# Substitutions in a nanobody designed against an (S)-ureidoglycine aminohydrolase cupin domain protein

The target was an (S)-ureidoglycine aminohydrolase cupin domain-containing protein from Oceanospirillales.

Target sequence: MSSTKIIDFKKSTVSPAVSVVDAERRISGAPEQSLQNIYAAESQKLLSGTWSSEIGKWSVDYSHRHEFCYLVHGHIVLTDEDGEESTFKAGDAFVIPVGFKGSWEVIEPVTKYYVIYNTP

Starting nanobody, numbered sequentially along the chain: EVQLVESGGGLVQAGGSLRLSCVASGISSLSGLMAWYRQPPGNERDWVATILGDSTNYADSVKGRFTVSRDNAKNTLYLQMNSLEPEDTATYYCWDFDRDIWGQGTLVTVSS

Modelled complex:
Amino acid sequence: MSSTKIIDFKKSTVSPAVSVVDAERRISGAPEQSLQNIYAAESQKLLSGTWSSEIGKWSVDYSHRHEFCYLVHGHIVLTDEDGEESTFKAGDAFVIPVGFKGSWEVIEPVTKYYVIYNTP
Amino acid sequence: EVQLVESGGGLVQAGGSLRLSCVASGISSLSGLMAWYRQPPGNERDWVATILGDSTNYADSVKGRFTVSRDNAKNTLYLQMNSLEPEDTATYYCWDFDRDIWGQGTLVTVSS
């Protein structure tokens, strides 16, 4: 390849991988999730793709990455360690900075575009 | 709390083989996106291999020599390393995408 090409998510051939949130992290429901990790660069420090989840709630601990999220559709609530809630719906963008601990709650089935920067 | 623990590192002669293991504590599943990274002495951490579902991917430098696999019954991620070269000397880490956790690392030294 002699030149760098644009990566168009609509044209990706990456097959979605389906999983269910593991029982140790579940707070409610057993949401099925789907991941297409479409782009990786910088020795896999930079990751980007699509992710979806069914309705449910689970705990998270993001000690080693920053994540940009844009919601394509759906409705979620993120709750931090102090109990402060942040609500996002389709069309909203946000960043989950490294160090965030709390929970993700999916109120309506969600799809997001993400960019992750790993900071091990 | 879930922890990842790597093991199986050690000193090996060039041309030799090692199998690294990564185990999750508790009853946690390793069914999501998992990866192996390595950090050569004095250098940044480099990607080695990724497993997601049935798909595996490898860095060009290890393709054909290393194989990543998973044993769901043992909740264990493996890295089979064959035809080792001195350039493979590094601390090897496993990473869990969904949980955003890294292991403590296991040292592999390949002598000429």

All structures and binding outcomes below were predicted by computer, and none was measured.

1. The first mutant carried D100Y in CDR3. In the starting design, which served as the initial reference, Asp100 lay against target Tyr62, His64 and Arg65 and hydrogen-bonded to the target backbone from Ser63 to Arg65. The substitution was computed to be strongly unfavorable, and the reference was kept. The mutant could not be placed reliably on the target, so its contacts were unknown. A bulky ring may have been a poor fit where a short polar side chain had met the backbone.

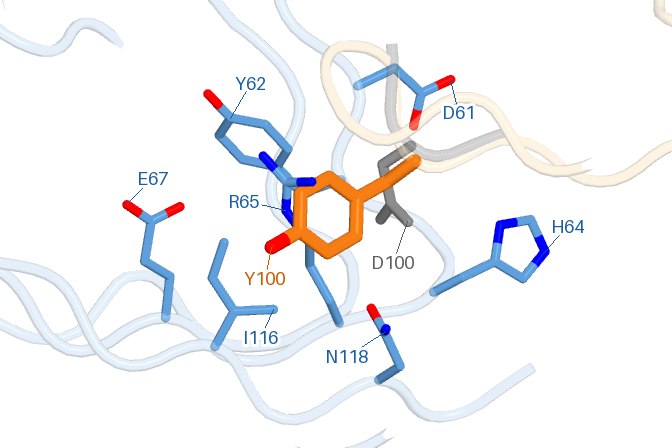
D100Y, laid onto the starting design's pose, is shown near target Tyr62, His64 and Arg65, with the old side chain gray, the new one orange and target residues blue. Each close-up shows one of several predicted models, with close polar atoms joined by dashes; only those that persist from model to model count as bonds in the text.

2. L52I altered a CDR2 leucine that rested against target Ala17. The mutant ranked about level with the reference and was not retained. Ile52 only grazed target Ala17 and Asn37. The two side chains share their size and hydrophobicity, and the position of the branch apparently mattered little.

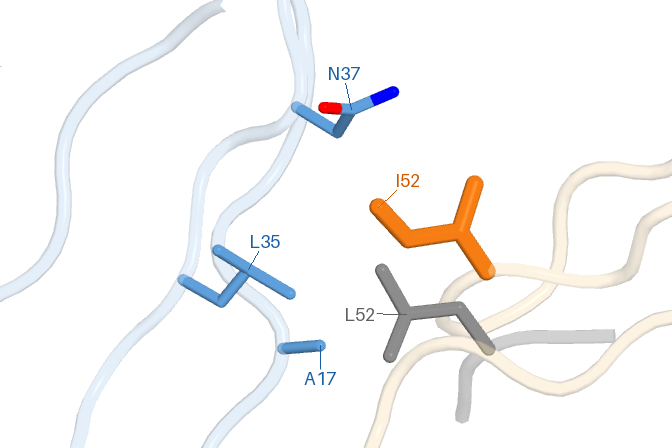
L52I is shown with target Ala17, Leu35 and Asn37.

3. F97Q and R99Y were combined in CDR3. Phe97 had contacted a hydrophobic patch formed by target Leu35, Leu47, Tyr114 and Ile116, and its backbone had hydrogen-bonded to target Arg65. Arg99 had formed a salt bridge with target Asp22 while lying against the similarly charged Arg25. The modelled interface deteriorated, and both substitutions were discarded. No dependable binding arrangement emerged. The mutant had given up both a nonpolar ring and a positive charge, and either could have been responsible.

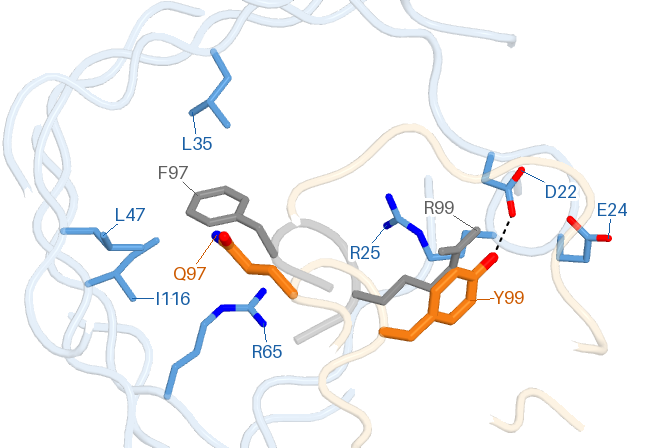
F97Q and R99Y are shown with target residues including Asp22, Arg25, Leu35, Leu47 and Ile116.

4. R99Q changed only the CDR3 arginine that paired with target Asp22 and sat beside target Arg25. This mutant ranked lower and was set aside. Its placement was also uncertain. Glutamine is long and polar but cannot form a salt bridge, which suggested that attraction to Asp22 outweighed any repulsion from Arg25. The same loss may have contributed in mutant 3.

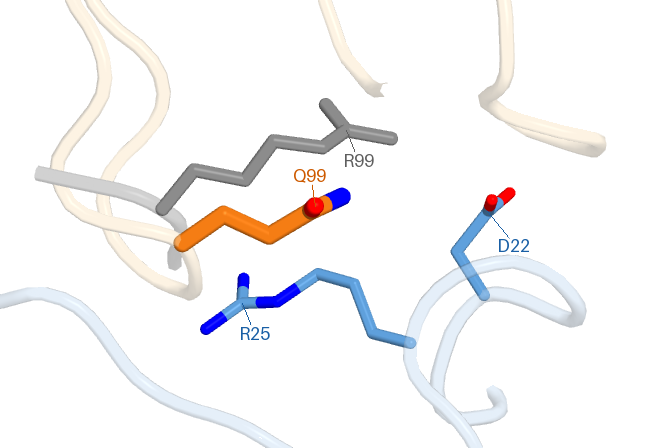
R99Q is shown with target Asp22 and Arg25.

5. In CDR1, L33W replaced a leucine that touched target Leu35 and Asn37. The modelled interface improved greatly, and the mutant became the reference. Trp33 kept both partners and also reached target Leu47, so the broad indole probably covered more of the exposed strand surface. Nearby, binder Leu52 gained contact with target Leu35, and binder Phe97 came to rest against target Arg65. In the framework, Tyr37 exchanged its contacts with target Gln44 for one with Pro120, which binder Arg45 no longer touched.

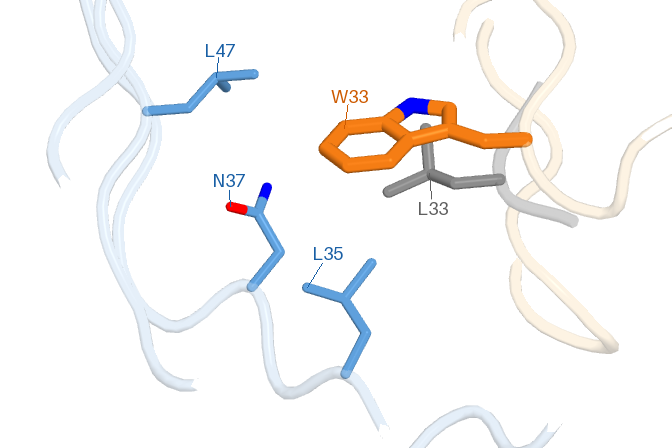
L33W is shown with target Leu35, Asn37 and Leu47.

6. G32I introduced a side chain at the neighboring CDR1 position, where glycine had made no lasting contact with the target. The substitution was computed to be favorable and was carried forward with L33W. Ile32 lay against target Ala17 and Ser19. These small strand residues appeared to leave room for a medium-sized aliphatic group, which extended the contact surface next to binder Trp33.

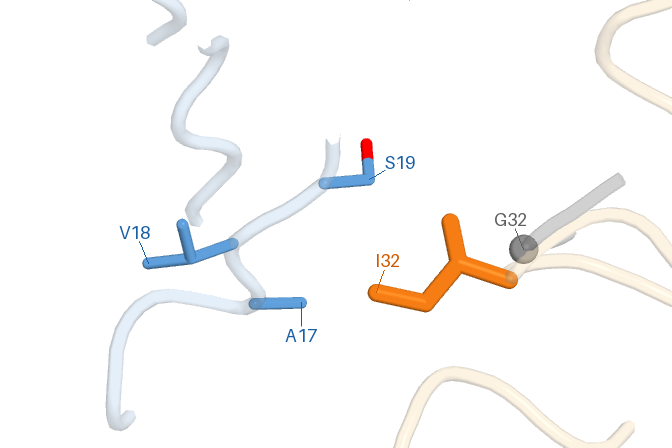
G32I is shown with target Ala17, Val18 and Ser19.

7. The next mutant paired W33Y in CDR1 with F97H in CDR3. In the reference, Trp33 spanned target Leu35, Asn37 and Leu47, while Phe97 touched target Leu47, Arg65 and Ile116. The pair ranked lower and was not adopted. Tyr33 reached only Leu47, and His97 kept only the contact and backbone hydrogen bond with Arg65. Reduced coverage of the hydrophobic patch was a plausible cause, although the two effects could not be separated.

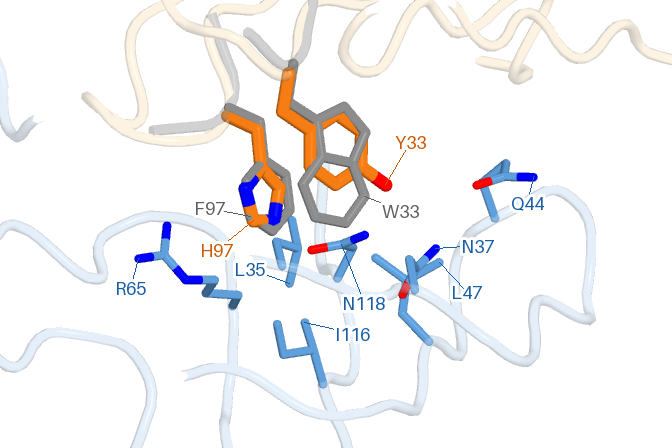
W33Y and F97H are shown with target residues including Leu35, Asn37, Leu47, Arg65 and Ile116.

8. L52W in CDR2 was tested with W95N in CDR3. Leu52 had touched target Leu35, and Trp95 had lain against target Asn118. The modelled interface deteriorated sharply, leaving the reference in place. Trp52 spread over target Val14, Ser15, Ala17 and the stretch from Leu35 to Asn37, whereas Asn95 made no steady contact. Binder Arg99 also lost a salt bridge with target Glu24, although binder Ser28 gained a hydrogen bond to that residue. Removal of the ring at 95, displacement of the binder by the ring at 52, or both might have accounted for the decline.

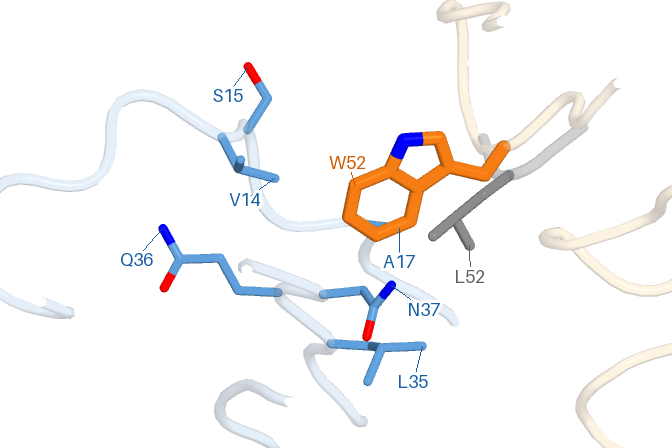
L52W is shown with target Val14, Ser15, Ala17, Leu35, Gln36 and Asn37.

9. N57S in CDR2 accompanied F97N in CDR3. Asn57 had only brushed target Gln44, while Phe97 had contacted target Leu47, Arg65 and Ile116. The combination was computed to be unfavorable and was dropped. Ser57 remained just as peripheral. Asn97 kept the backbone hydrogen bond to Arg65 and added one from its side chain, but left Leu47 and Ile116. A polar amide beside this nonpolar surface was the likelier cause, though it was not tested alone.

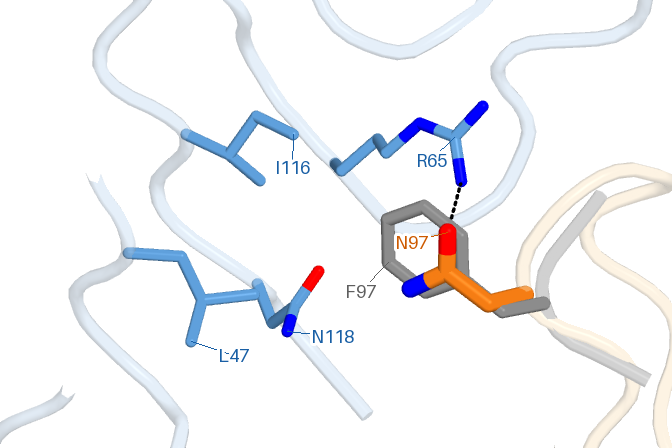
F97N is shown with target Leu47, Arg65, Ile116 and Asn118.

10. F97E and D100Y were introduced together in CDR3. Phe97 had the same partners as before. Asp100 lay against target Ser63 and His64 and hydrogen-bonded to both, close to the negatively charged target Asp61. The mutant ranked below the reference and was not kept. Glu97 hydrogen-bonded to target Asn118 but lost the phenylalanine's contacts, including the backbone bond to Arg65. Tyr100 touched target Asp61, Tyr62, His64 and Arg65 and hydrogen-bonded to the last, while binder Trp95 moved from target Asn118 to His64 and Pro120. Either the charge beside the hydrophobic patch or the tyrosine, already unfavorable in mutant 1, could have explained the result.

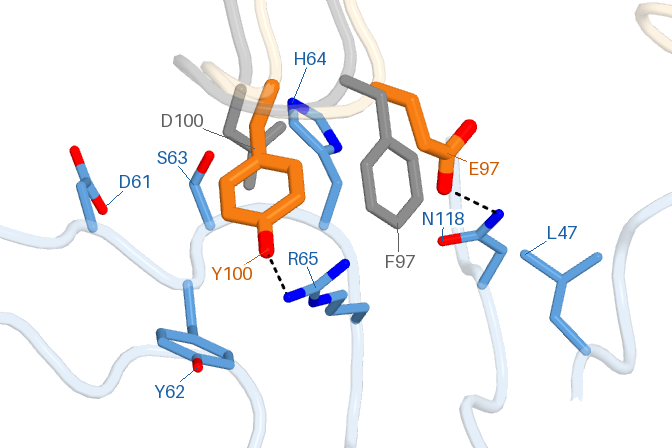
F97E and D100Y are shown with target residues including Leu47, Asp61, His64, Arg65 and Asn118.

11. T50L changed a CDR2 threonine in marginal contact with target Gln44. The modelled interface was essentially unchanged, and threonine was retained. Leu50 made fuller contact with Gln44, and binder Ser28 and Glu44 gained a hydrogen bond to target Glu24 and a salt bridge with target Lys45, respectively. A leucine against a polar loop residue probably offered little benefit, but the contacts did not explain why the other gains had no effect.

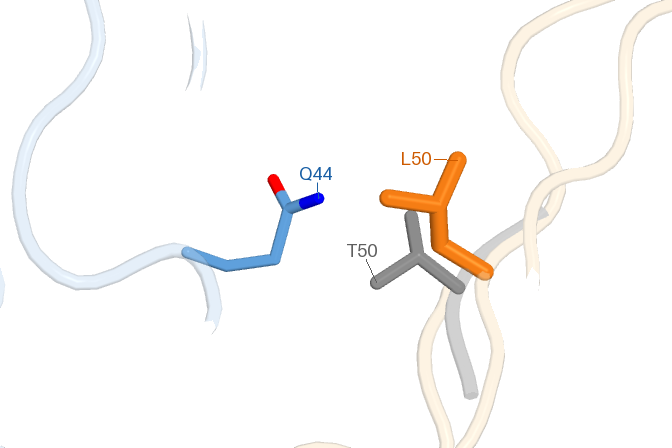
T50L is shown with target Gln44.

12. F97Y added a hydroxyl to the CDR3 ring that touched target Leu47, Arg65 and Ile116. The substitution was computed to be roughly neutral, so the reference stood. Tyr97 kept the contact with Leu47 and the backbone hydrogen bond to Arg65, but no longer rested on Arg65 or Ile116. The site appeared to tolerate a hydroxyl on an otherwise nonpolar ring.

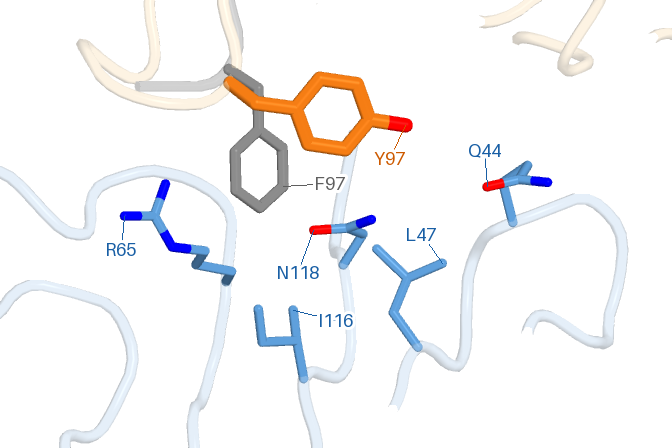
F97Y is shown with target residues including Leu47, Arg65 and Ile116.

13. F97A removed the same ring from its position against target Leu47, Arg65 and Ile116. The mutant ranked about the same as the reference and was not taken further. Ala97 retained only the backbone hydrogen bond to Arg65, while binder Trp33 gained contact with target Ile116 and may have compensated. The ring was therefore dispensable in this background. This suggested that, if position 97 contributed to the earlier declines, it did so by bringing a strongly polar group to the patch more than by losing bulk.

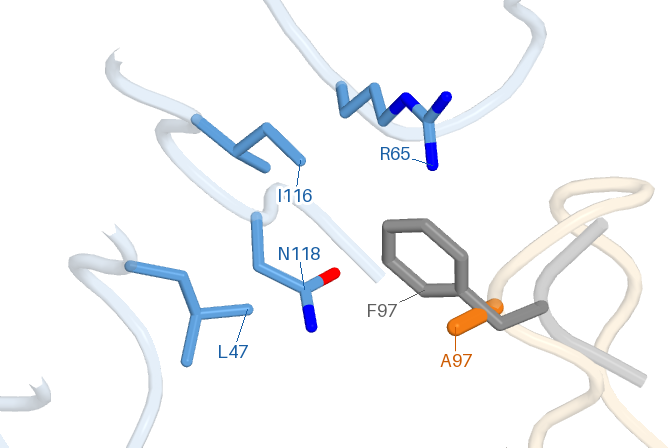
F97A is shown with target Leu47, Arg65, Ile116 and Asn118.

14. S31V replaced a CDR1 serine that had no persistent partner on the target. The ranking was little changed, and serine was kept. Val31 just reached target Asp22. The position seemed to lie at the rim of the interface, where a small hydrophobic group had little to gain from a carboxylate.

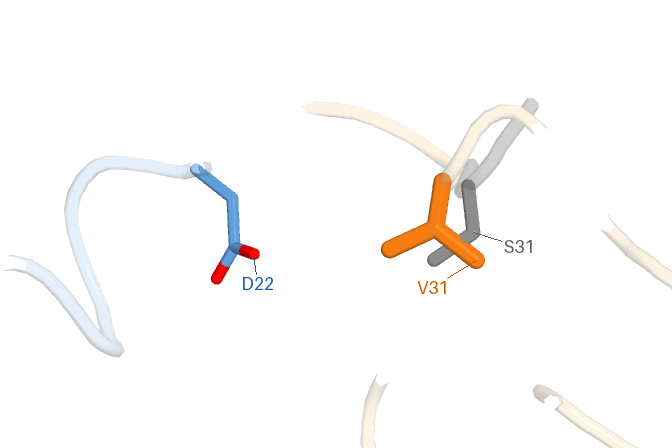
S31V is shown with target Asp22.

15. S28T in CDR1 was combined with D100S in CDR3. Ser28 had made no stable target contact, and Asp100 had hydrogen-bonded to target Ser63 and His64 while sitting near target Asp61. The modelled interface improved, and both substitutions entered the reference. Thr28 likewise had no steady partner, whereas Ser100 lay against Asp61 and hydrogen-bonded to its backbone. Binder Trp95 gained contact with target His64, and binder Asp98 approached the like charge of target Asp22. The hydrogen bonds from binder Phe97 to target Arg65 and from binder Trp102 to target His64 were lost. Serine may have relieved repulsion from Asp61 while remaining small enough to bond with the backbone, but neither substitution was tested alone.

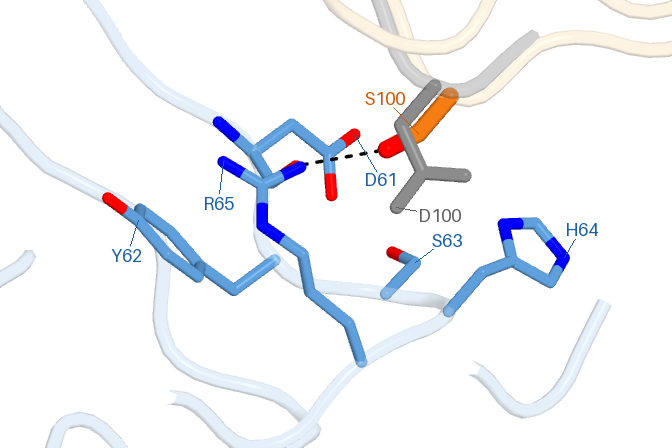
D100S is shown with target Asp61, Tyr62, Ser63, His64 and Arg65.

16. I32F enlarged the CDR1 side chain that lay along target Ala17, Val18 and Ser19. The substitution was computed to be highly unfavorable and was not retained. Phe32 touched the same residues, but binder Trp33 lost contact with target Asn37 and binder Phe97 with target Ile116, while binder Thr28 gained hydrogen bonds to target Glu24. The rigid ring may have been too large for the site and shifted its neighbors, although these modest changes did not fully explain so steep a decline.

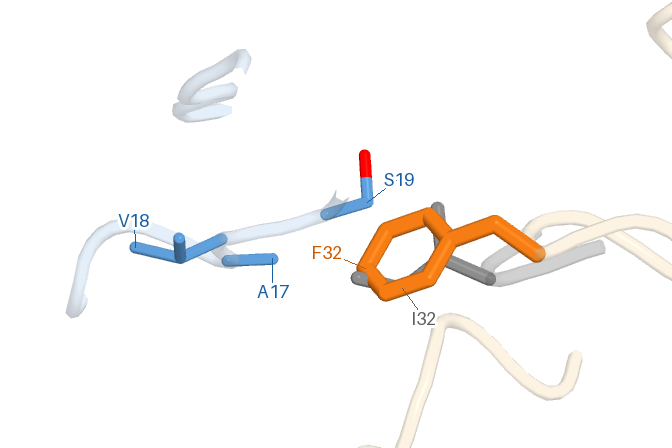
I32F is shown with target Ala17, Val18 and Ser19.

The best design was mutant 15, which carried S28T, G32I, L33W and D100S. It ranked far higher than the starting nanobody, and its interface was predicted with confidence.

Final sequence: EVQLVESGGGLVQAGGSLRLSCVASGITSLSIWMAWYRQPPGNERDWVATILGDSTNYADSVKGRFTVSRDNAKNTLYLQMNSLEPEDTATYYCWDFDRSIWGQGTLVTVSS

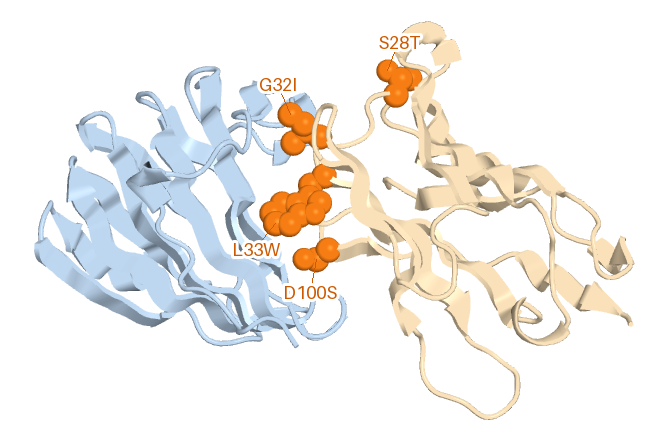
The final complex is shown with the target pale blue, the binder pale orange and the side chains that differ from the start as orange spheres.

For this target, the predictions most clearly favored hydrophobic coverage of the exposed strands by CDR1. Binder position 33 was best served by tryptophan, spanning target Leu35, Asn37 and Leu47. Position 32 favored isoleucine along target Ala17 to Ser19, where glycine offered too little and phenylalanine apparently too much. In CDR3, the predictions favored arginine at 99, opposite target Asp22 and Glu24, and, more tentatively, a small neutral hydrogen-bonding residue at 100 beside target Asp61. Position 97 accepted phenylalanine, tyrosine or alanine, and position 52 accepted leucine or isoleucine. Binder Trp95 and framework Tyr37, Trp47 and Trp102 completed the modelled interface around target Ser43, Gln44, His64 and Pro120, though their individual contributions were not isolated. The substitutions tried at the peripheral positions 31 and 50 brought no gain.

The predictions argued against phenylalanine at 32, loss of the positive charge at 99 and tyrosine at 100. On the weaker evidence of paired substitutions, they also disfavored strongly polar or charged residues at 97, tyrosine at 33, and tryptophan at 52 combined with loss of Trp95.